A nanobody against a YCII-related protein from Actinomycetes

The starting design is a nanobody of 121 residues that sits against a largely helical face of its target, a YCII-related domain-containing protein from Actinomycetes. All structures here are computed, and every change in binding is a prediction rather than a measurement. Numbering is sequential along each chain.

Target: MAAYAVTYAYVPENDEMAAIRPTHVDFLKNLHEQGTLLISGRLTECDPLGALLIIKGDSVEEVEAIMDQDPIYSGGFVSERLVRLWNVAFGAIAEKN

Starting nanobody: DVQLQESGGGSVQAGGSLTLSCTASGLTSNNFFSGWYRQAPGKERELIATINSNGNANYKDSVQGRFIITRDNTGDNTKSTVTLQMNRLKPEDTAVYYCNTYDLDRKRLTWGQGTRVTVSS

Predicted structure:
């Protein structure tokens, strides 16, 4: 498995998106406990606001299918998603077995 | 390994209903998530419904209120079923429908072969 950089660009903040966010967090926690999500965080000081998530997978297609299950994405609050193979050149990402 | 078998496709008049089933064998637990996708002629495959390991569902706007995704939560992992109840079908719903599952324990994605749905006016 390799590391994939998943970036979100969010729609403008609204009450529906705020309501889905706890469910989105639960989704990420589940992936993290399973070792599939390595790192995630919000991207701020930008427009649109966004997120970066580092996901373990075997292909872009697999990671797209995994992240299709993210309620904030499937609920329609992500205006653009990019999934790209992330070739780590410097630093280390801990692997969970 | 997980094997998926889709069933329930066919032809129906507009306003009718169909029930699609996605039967999974070889899952290690209820710790999986699943989605239904469709691909109309000349279009890209699109996600239409998801269901997580807790049974919570989400829908694309175009099917919200018409389609219902459910899953069997019996705990018997030798055979598990994810179902898509499709109501008030429209000609625009004509597509090949695919299910997938992601086994969270094995970190394994599996796709079904697809089942054709045709809705005539």
């Amino acid at each position: 498995m390799a590391a994939y950089a998943v970036t979100y660009a969010y729609v403008p903040e609204n009450d529906e998106m705020a309501a889905i966010r706890p469910t989105h967090v639960d989704f990420l926690k589940n992936l993290h406990e399973q070792g599939t999500l390595l790192i995630s965080g919000r991207l701020t000081e930008c427009d649109p606001l966004g997120a970066l998530l580092i996901i373990k997978g075997d292909s872009v297609e697999e990671v797209e299918a995994i992240m299709d299950q993210d309620p904030i994405y499937s609920g329609g609050f992500v205006s653009e998603r990019l999934v790209r193979l992330w070739n780590v050149a410097f630093g280390a990402i801990a692997e969970k077995n | 390994d997980v094997q998926l078998q889709e069933s329930g496709g066919g032809s129906v008049q507009a306003g009718g209903s169909l029930t699609l089933s996605c039967t999974a064998s070889g899952l290690t637990s209820n710790n999986f998530f699943s989605g239904w996708y469709r691909q109309a002629p000349g279009k890209e495959r699109e996600l239409i419904a998801t269901i997580n390991s807790n049974g919570n569902a989400n829908y694309k706007d175009s099917v919200q209120g018409r389609f219902i995704i459910t899953r069997d939560n019996t705990g018997d992992n030798t055979k598990s079923t994810v179902t898509l109840q499709m109501n008030r079908l429209k000609p625009e719903d004509t597509a090949v429908y695919y299910c997938n599952t992601y086994d969270l324990d094995r970190k394994r994605l599996t796709w079904g072969q697809g089942t054709r749905v045709t809705v005539s006016s």

From CDR1, the binder's Phe33 rests on target Ile66 and Gln69, and Ser34 makes a backbone hydrogen bond to Gln69, which Thr50 of CDR2 also touches. Framework residues Tyr37 and Leu47 meet target Asp68, the tyrosine through a hydrogen bond. In CDR3, Tyr102 lies on target Ile66, Leu104 on Gln34, and Leu109 on Glu62 and Ala65, while Lys107 touches Met1 and hydrogen-bonds to the backbone of Gln34. Each mutant is made from, and compared with, the best design so far, called the incumbent. Edits always name binder residues.

Asn31Asp + Leu104Thr alters a CDR1 residue that grazes target Gln34 and the CDR3 leucine that lies against it. When this pair is modeled, the complex is greatly destabilized, and no reliable pose emerges. Threonine may be too short to reach the target, though the added negative charge could also be responsible.

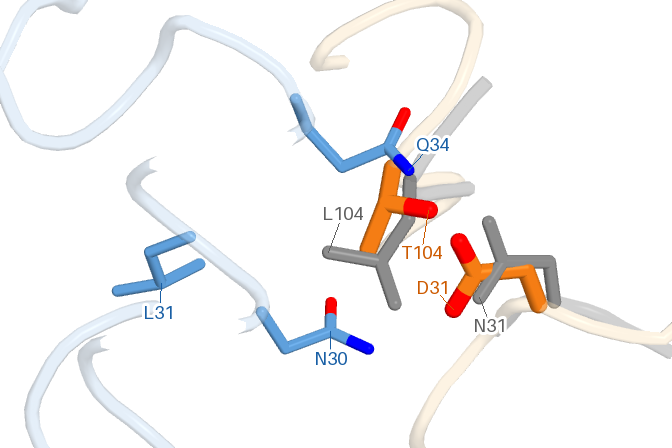
Asn31Asp + Leu104Thr overlaid on the incumbent's pose near target Leu31 and Gln34, with old side chains gray, new ones orange and target residues blue. Dashes in these pictures mark polar contacts in a single prediction; the text counts only contacts that most of the models share.

Phe32Tyr + Leu104Trp changes the same leucine on target Gln34, along with a CDR1 residue that has no steady contact. If these edits are engineered into the binder, the target is predicted to find it a tighter partner. Trp104 lies on target Leu31 and Ile66, while Tyr32 remains uninvolved. Binder Phe33, Leu47 and Asn58 gain contacts with target Ala65, Ser74 and Pro71, respectively; Lys107 loses its hydrogen bond and Leu109 its contact with Glu62. A broad indole bridging hydrophobic side chains is the likely benefit, although it is not tested alone. Both edits are carried forward.

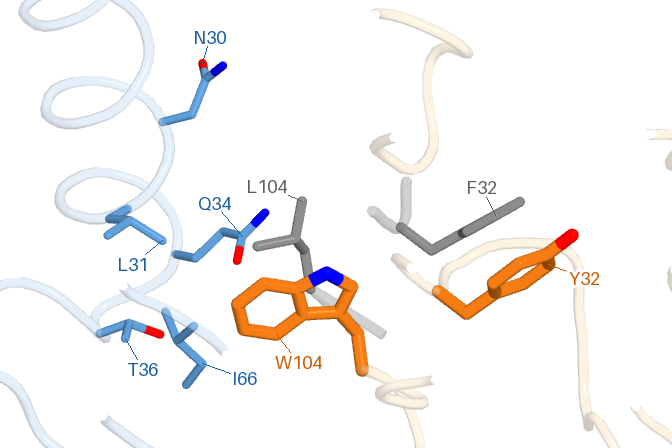
Phe32Tyr + Leu104Trp near target Leu31, Gln34 and Ile66.

Tyr59Leu + Tyr102Arg replaces a CDR2 tyrosine that brushes target Ser74 and Gly75, and the CDR3 tyrosine that now lies on Glu62 and Ile66 and hydrogen-bonds to Glu62. Predicted affinity is sharply reduced, with no dependable binding mode. Arginine might pair with the glutamate, but it is probably a poor substitute for a ring over Ile66.

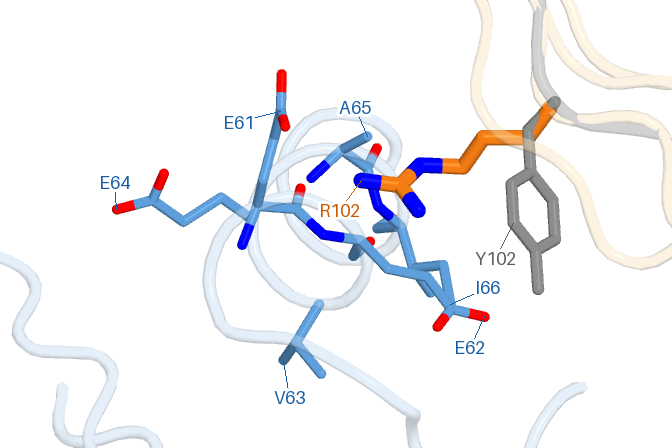
Tyr102Arg overlaid on the incumbent's pose near target Glu62 and Ile66.

Phe33Lys + Thr50Arg changes the ring covering target Ala65, Ile66 and Gln69, and the threonine beside Gln69. The computed hold on the target is far looser, and the binder cannot be placed with confidence. Although target Asp68 is nearby, burying long, charged side chains here may cost more than any attraction repays.

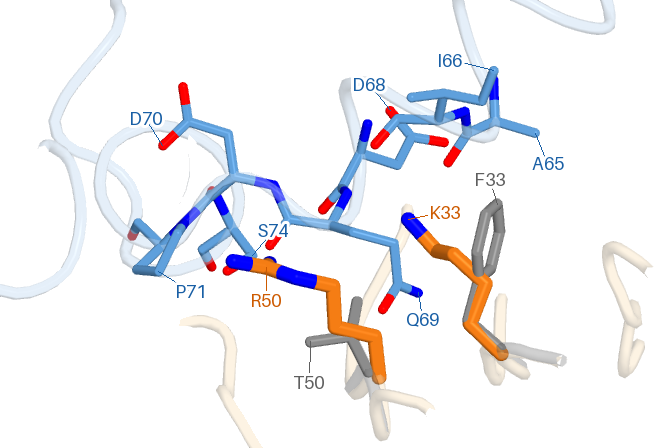
Phe33Lys + Thr50Arg overlaid on the incumbent's pose near target Ile66, Asp68 and Gln69.

Ser34Thr + Thr50Phe alters two neighbors of target Gln69, one bonded through the backbone and one packed against it. The model says this greatly weakens the interface, and it offers no trustworthy pose. Both side chains grow, so crowding around the glutamine is plausible.

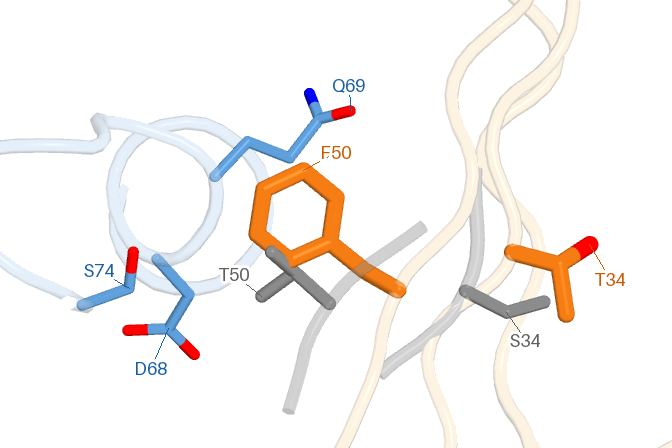
Ser34Thr + Thr50Phe near target Asp68, Gln69 and Ser74.

Ile51Val + Tyr102Thr + Leu109Phe changes a CDR2 residue at the fringe of target Gln69, the tyrosine on Glu62 and Ile66, and the leucine now resting on Glu61 and Ala65. Following these edits, the binder is expected to bind much more weakly, with no settled pose. Threonine may leave a gap and phenylalanine may crowd the helix, but their effects cannot be separated.

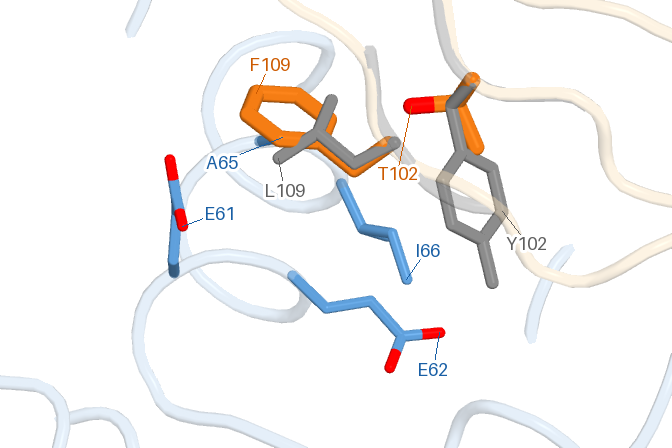
Tyr102Thr + Leu109Phe overlaid on the incumbent's pose near target Glu61, Glu62, Ala65 and Ile66.

Asn52Asp + Tyr102Phe puts a charge on a CDR2 residue that skims target Gln69 and removes the hydroxyl from the tyrosine bonded to Glu62. In the model, the complex is destabilized. Phe102 still lies on Glu62 and Ile66 but makes no hydrogen bond, and Asp52 stays marginal. The missing bond is the simplest explanation, though an extra carboxylate near an acidic surface may contribute.

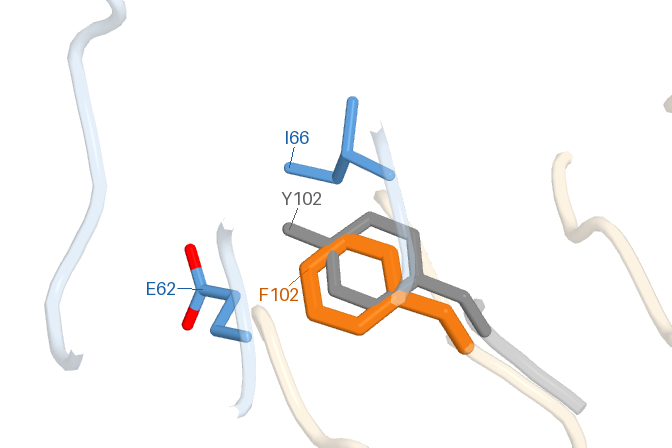
Tyr102Phe near target Glu62 and Ile66.

Phe33Tyr + Tyr102Lys edits both rings that flank target Ile66, the first also touching Ala65 and Gln69, the second Glu62. The target is predicted to find this mutant a far looser partner, and their arrangement becomes uncertain. Either the added hydroxyl or the lost ring could be the cause.

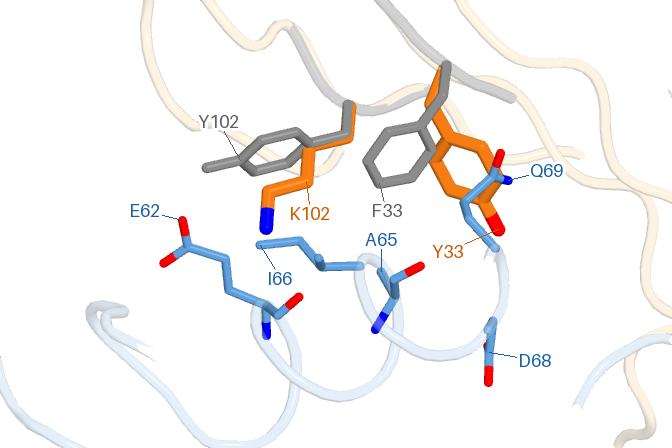
Phe33Tyr + Tyr102Lys overlaid on the incumbent's pose near target Glu62, Ile66 and Gln69.

Phe33Tyr alone adds just a hydroxyl to the ring on target Ala65, Ile66 and Gln69. Computed affinity is greatly reduced, without a convincing pose. This edit could therefore account for the preceding result by itself. The site probably lacks room, or a hydrogen-bonding partner, for a polar group at the ring's tip.

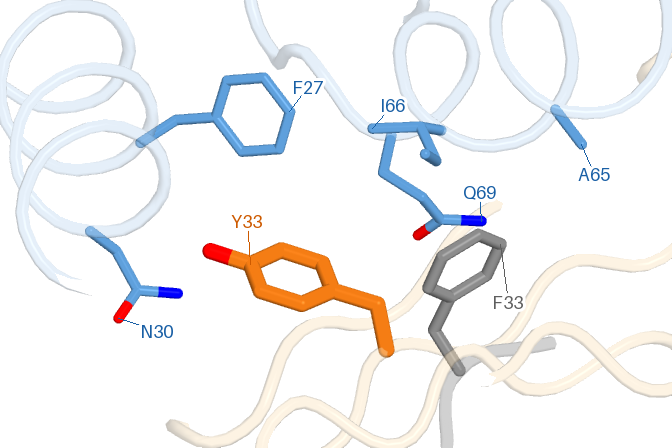
Phe33Tyr near target Phe27, Ala65, Ile66 and Gln69.

Phe33Leu + Tyr102Ser + Leu109Gly shrinks three side chains that together cover the target helix from Glu61 to Gln69. The predicted hold is much looser, and no clear docking geometry remains. So much packing surface is removed that the loss cannot be assigned to one position.

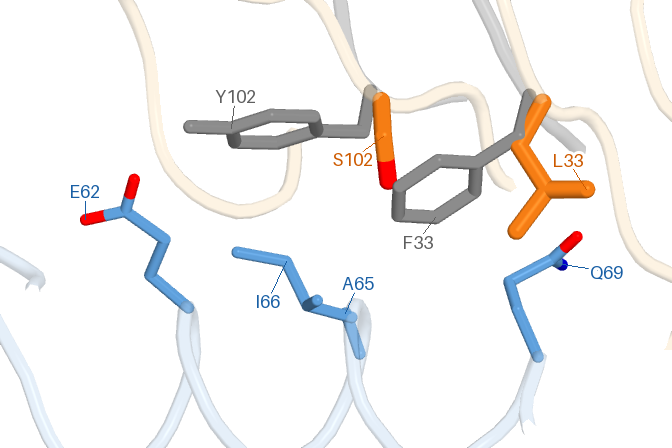
Phe33Leu + Tyr102Ser overlaid on the incumbent's pose near target Glu62, Ala65, Ile66 and Gln69.

Gly35Thr + Asn100Pro + Leu109Tyr changes a CDR1 glycine and a CDR3 asparagine that lightly touch target Gln69 and Ala65, respectively, plus the leucine on Glu61 and Ala65. The model says the interface is severely weakened and cannot position the binder reliably. Replacing glycine and introducing proline both restrict the backbone, so the binder's own shape may suffer, apart from any crowding by tyrosine.

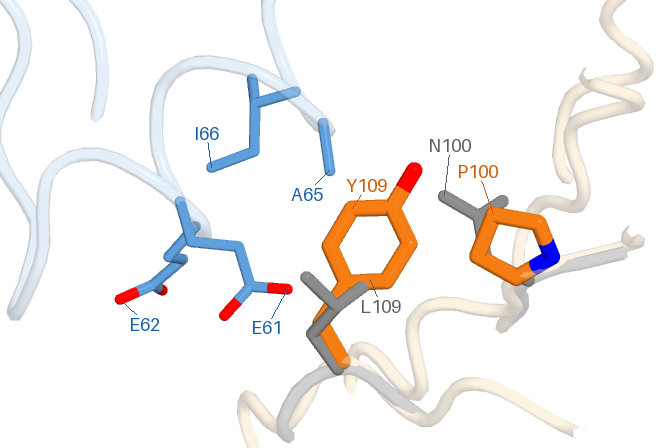
Asn100Pro + Leu109Tyr overlaid on the incumbent's pose near target Glu61, Glu62 and Ala65.

Leu109Ile exchanges the side chain on target Glu61 and Ala65 for its isomer. Following this edit, the binder is predicted to bind far more weakly, and its pose is unresolved. Size and hydrophobicity hardly change, which points to shape: branching closer to the backbone may spoil the fit against the helix or disturb CDR3.

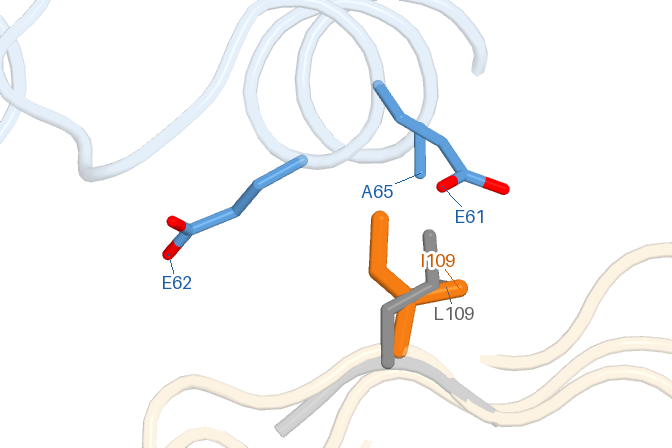
Leu109Ile overlaid on the incumbent's pose near target Glu61, Glu62 and Ala65.

Tyr102His puts a smaller polar ring in place of the one that bonds to target Glu62 and covers Ile66. When it is modeled, the stability of the complex is essentially unaffected. His102 keeps the packing and hydrogen bond with Glu62 but leaves Ile66, and binder Ser34 and Thr50 lose their contacts with Gln69. A ring that can donate a hydrogen bond seems sufficient, although the contacts do not explain why these losses cost so little. The incumbent keeps its tyrosine.

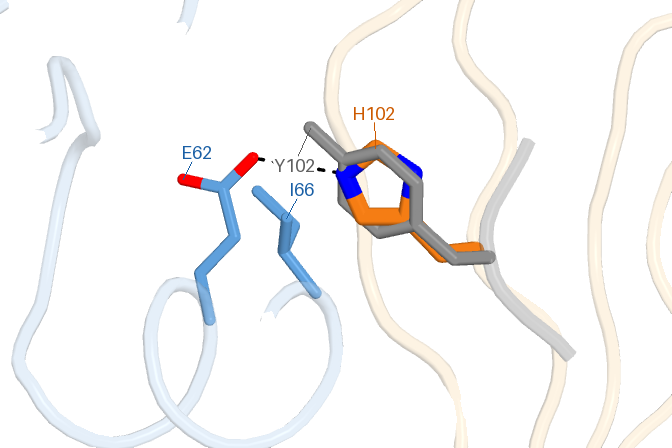
Tyr102His near target Glu62 and Ile66.

Tyr102Glu replaces the same partner of target Glu62 and Ile66 with an acid. If it is engineered in, the target is expected to find the binder a much looser partner, with no credible pose. The ring is gone, and a carboxylate facing Glu62 would presumably be repelled.

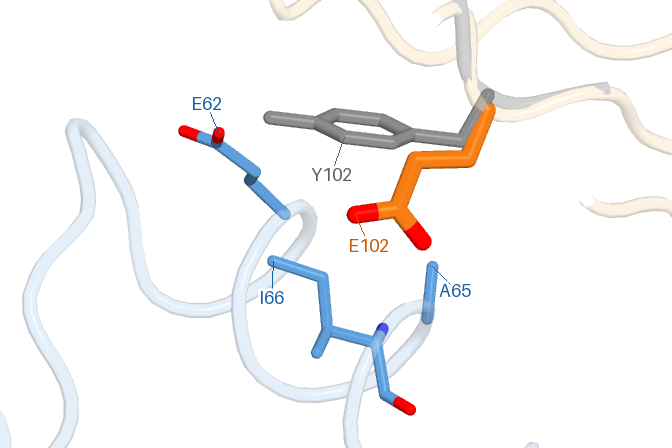
Tyr102Glu overlaid on the incumbent's pose near target Glu62, Ala65 and Ile66.

Asn58His + Leu109Arg changes the CDR2 contact with target Pro71 and the leucine on Glu61 and Ala65. Predicted affinity is steeply reduced, and the binding mode is undefined. Since even isoleucine is poorly tolerated at position 109, arginine is the likelier cause, despite the nearby glutamates.

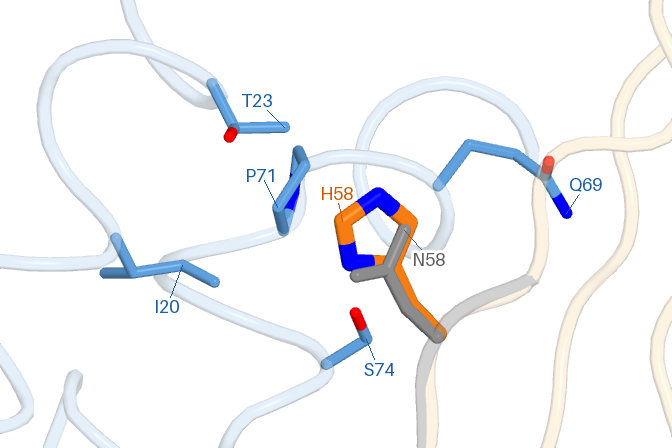
Asn58His overlaid on the incumbent's pose near target Gln69, Pro71 and Ser74.

Phe33Val + Ala57Thr + Asn58Asp alters the ring on target Ala65, Ile66 and Gln69, a CDR2 alanine without steady contact, and the asparagine on Pro71. The modeled hold is far looser, leaving no pose to trust. Valine probably cannot span the surface that phenylalanine covers, though the other edits may add to the loss.

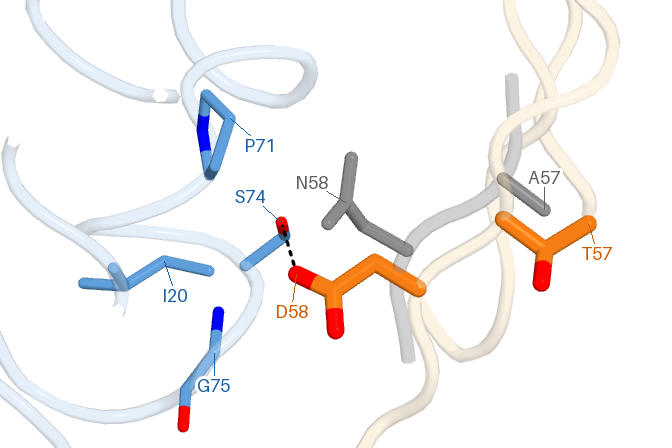
Ala57Thr + Asn58Asp near target Pro71, Ser74 and Gly75.

Thr50Ile swaps the hydroxyl of the threonine against target Gln69 for an ethyl group. The model says this strengthens the interface. Ile50 reaches Asp68 as well as Gln69, and binder Asn58 gains a hydrogen bond to the Gln69 backbone; Ser34 loses its bond, and Tyr37 no longer packs against Asp68. Isoleucine keeps threonine's branched shape and apparently fills a little more space, without the bulk of phenylalanine or arginine. This mutant becomes the incumbent.

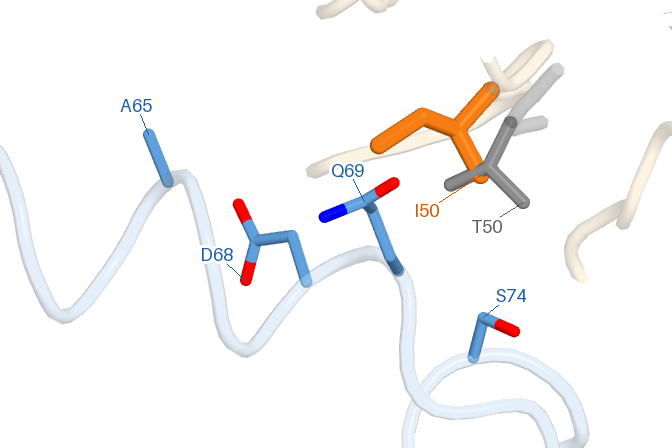
Thr50Ile near target Asp68 and Gln69.

Phe33Lys + Asn52Thr changes the ring on target Ala65, Ile66 and Gln69 and the asparagine at the edge of Gln69. Following these edits, binding is computed to be much weaker, with no well-defined complex. Lysine has now given this result with two different companions, suggesting that a flexible, charged chain cannot replace the ring.

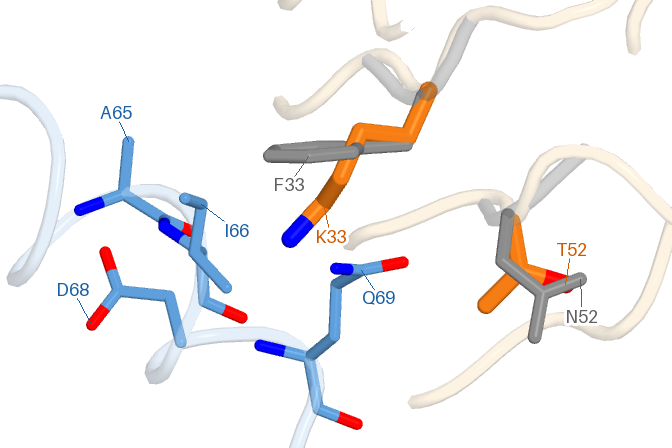
Phe33Lys + Asn52Thr overlaid on the incumbent's pose near target Ala65, Ile66 and Gln69.

Ile50Thr + Ser53Val + Lys107Arg reverts the isoleucine on target Asp68 and Gln69, changes a CDR2 serine with no steady contact, and replaces a lysine that now only grazes Glu62. When the three are modeled, the complex is stabilized. Arg107 lies against target Met1 and hydrogen-bonds to Thr36, while Val53 makes no lasting contact. Thr50 touches just Gln69; binder Ser34 regains its bond and Tyr37 its packing, and Asn58 loses its bond. Arginine's reach and flat, hydrogen-donating tip probably explain the gain, although an indirect effect of valine is possible. All three edits are kept.

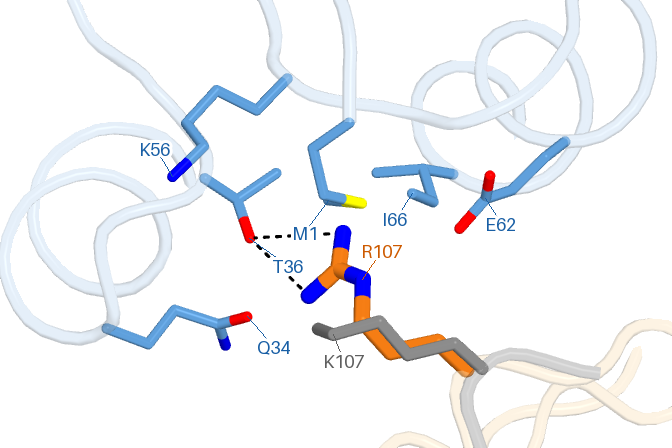
Lys107Arg near target Met1, Gln34, Thr36 and Glu62.

This mutant is the best design overall. It differs from the start by Phe32Tyr + Ser53Val + Leu104Trp + Lys107Arg and is predicted to bind far better, though confidence in its modeled interface is only moderate.

Final nanobody: DVQLQESGGGSVQAGGSLTLSCTASGLTSNNYFSGWYRQAPGKERELIATINVNGNANYKDSVQGRFIITRDNTGDNTKSTVTLQMNRLKPEDTAVYYCNTYDWDRRRLTWGQGTRVTVSS

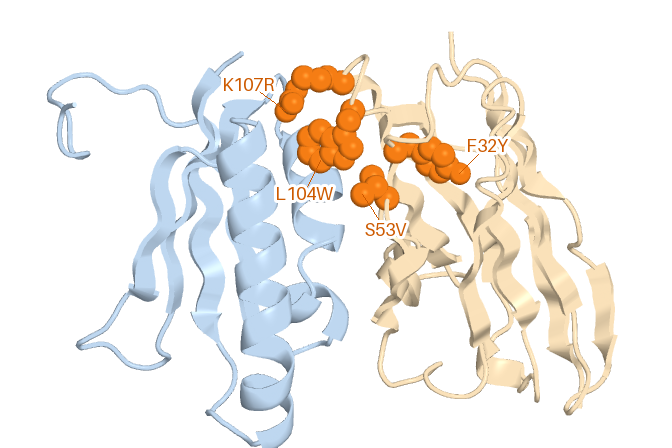
The final complex, with the target pale blue, the binder pale orange and side chains that differ from the start as orange spheres.

The predictions favor a binder that fits closely along the target helix from Glu61 to Gln69. Binder position 33 wants phenylalanine over target Ala65, Ile66 and Gln69, and position 109 wants leucine on Glu61 and Ala65; even tyrosine at the first or isoleucine at the second is strongly disfavored. Position 102 wants a ring that donates a hydrogen bond to Glu62, either tyrosine or histidine. Position 50 suits a compact branched residue, threonine or isoleucine, beside Gln69. Binder Ser34, Tyr37 and Trp111 supply hydrogen bonds to target Gln69, Asp68 and Glu61, respectively, while Leu47 and Asn58 extend the packing to target Tyr73, Ser74 and Pro71.

Beyond that core, the models favor tryptophan at position 104, spanning target Leu31, Gln34 and Ile66, and arginine at 107, reaching Met1 and Thr36, though each arrives with other edits. They argue against shrinking the central side chains, crowding Gln69, or facing Glu62 with an acid. Acidic as the helix is, no mutant that trades a packing residue for lysine or arginine is predicted to benefit, so shape appears to matter more here than opposite charge.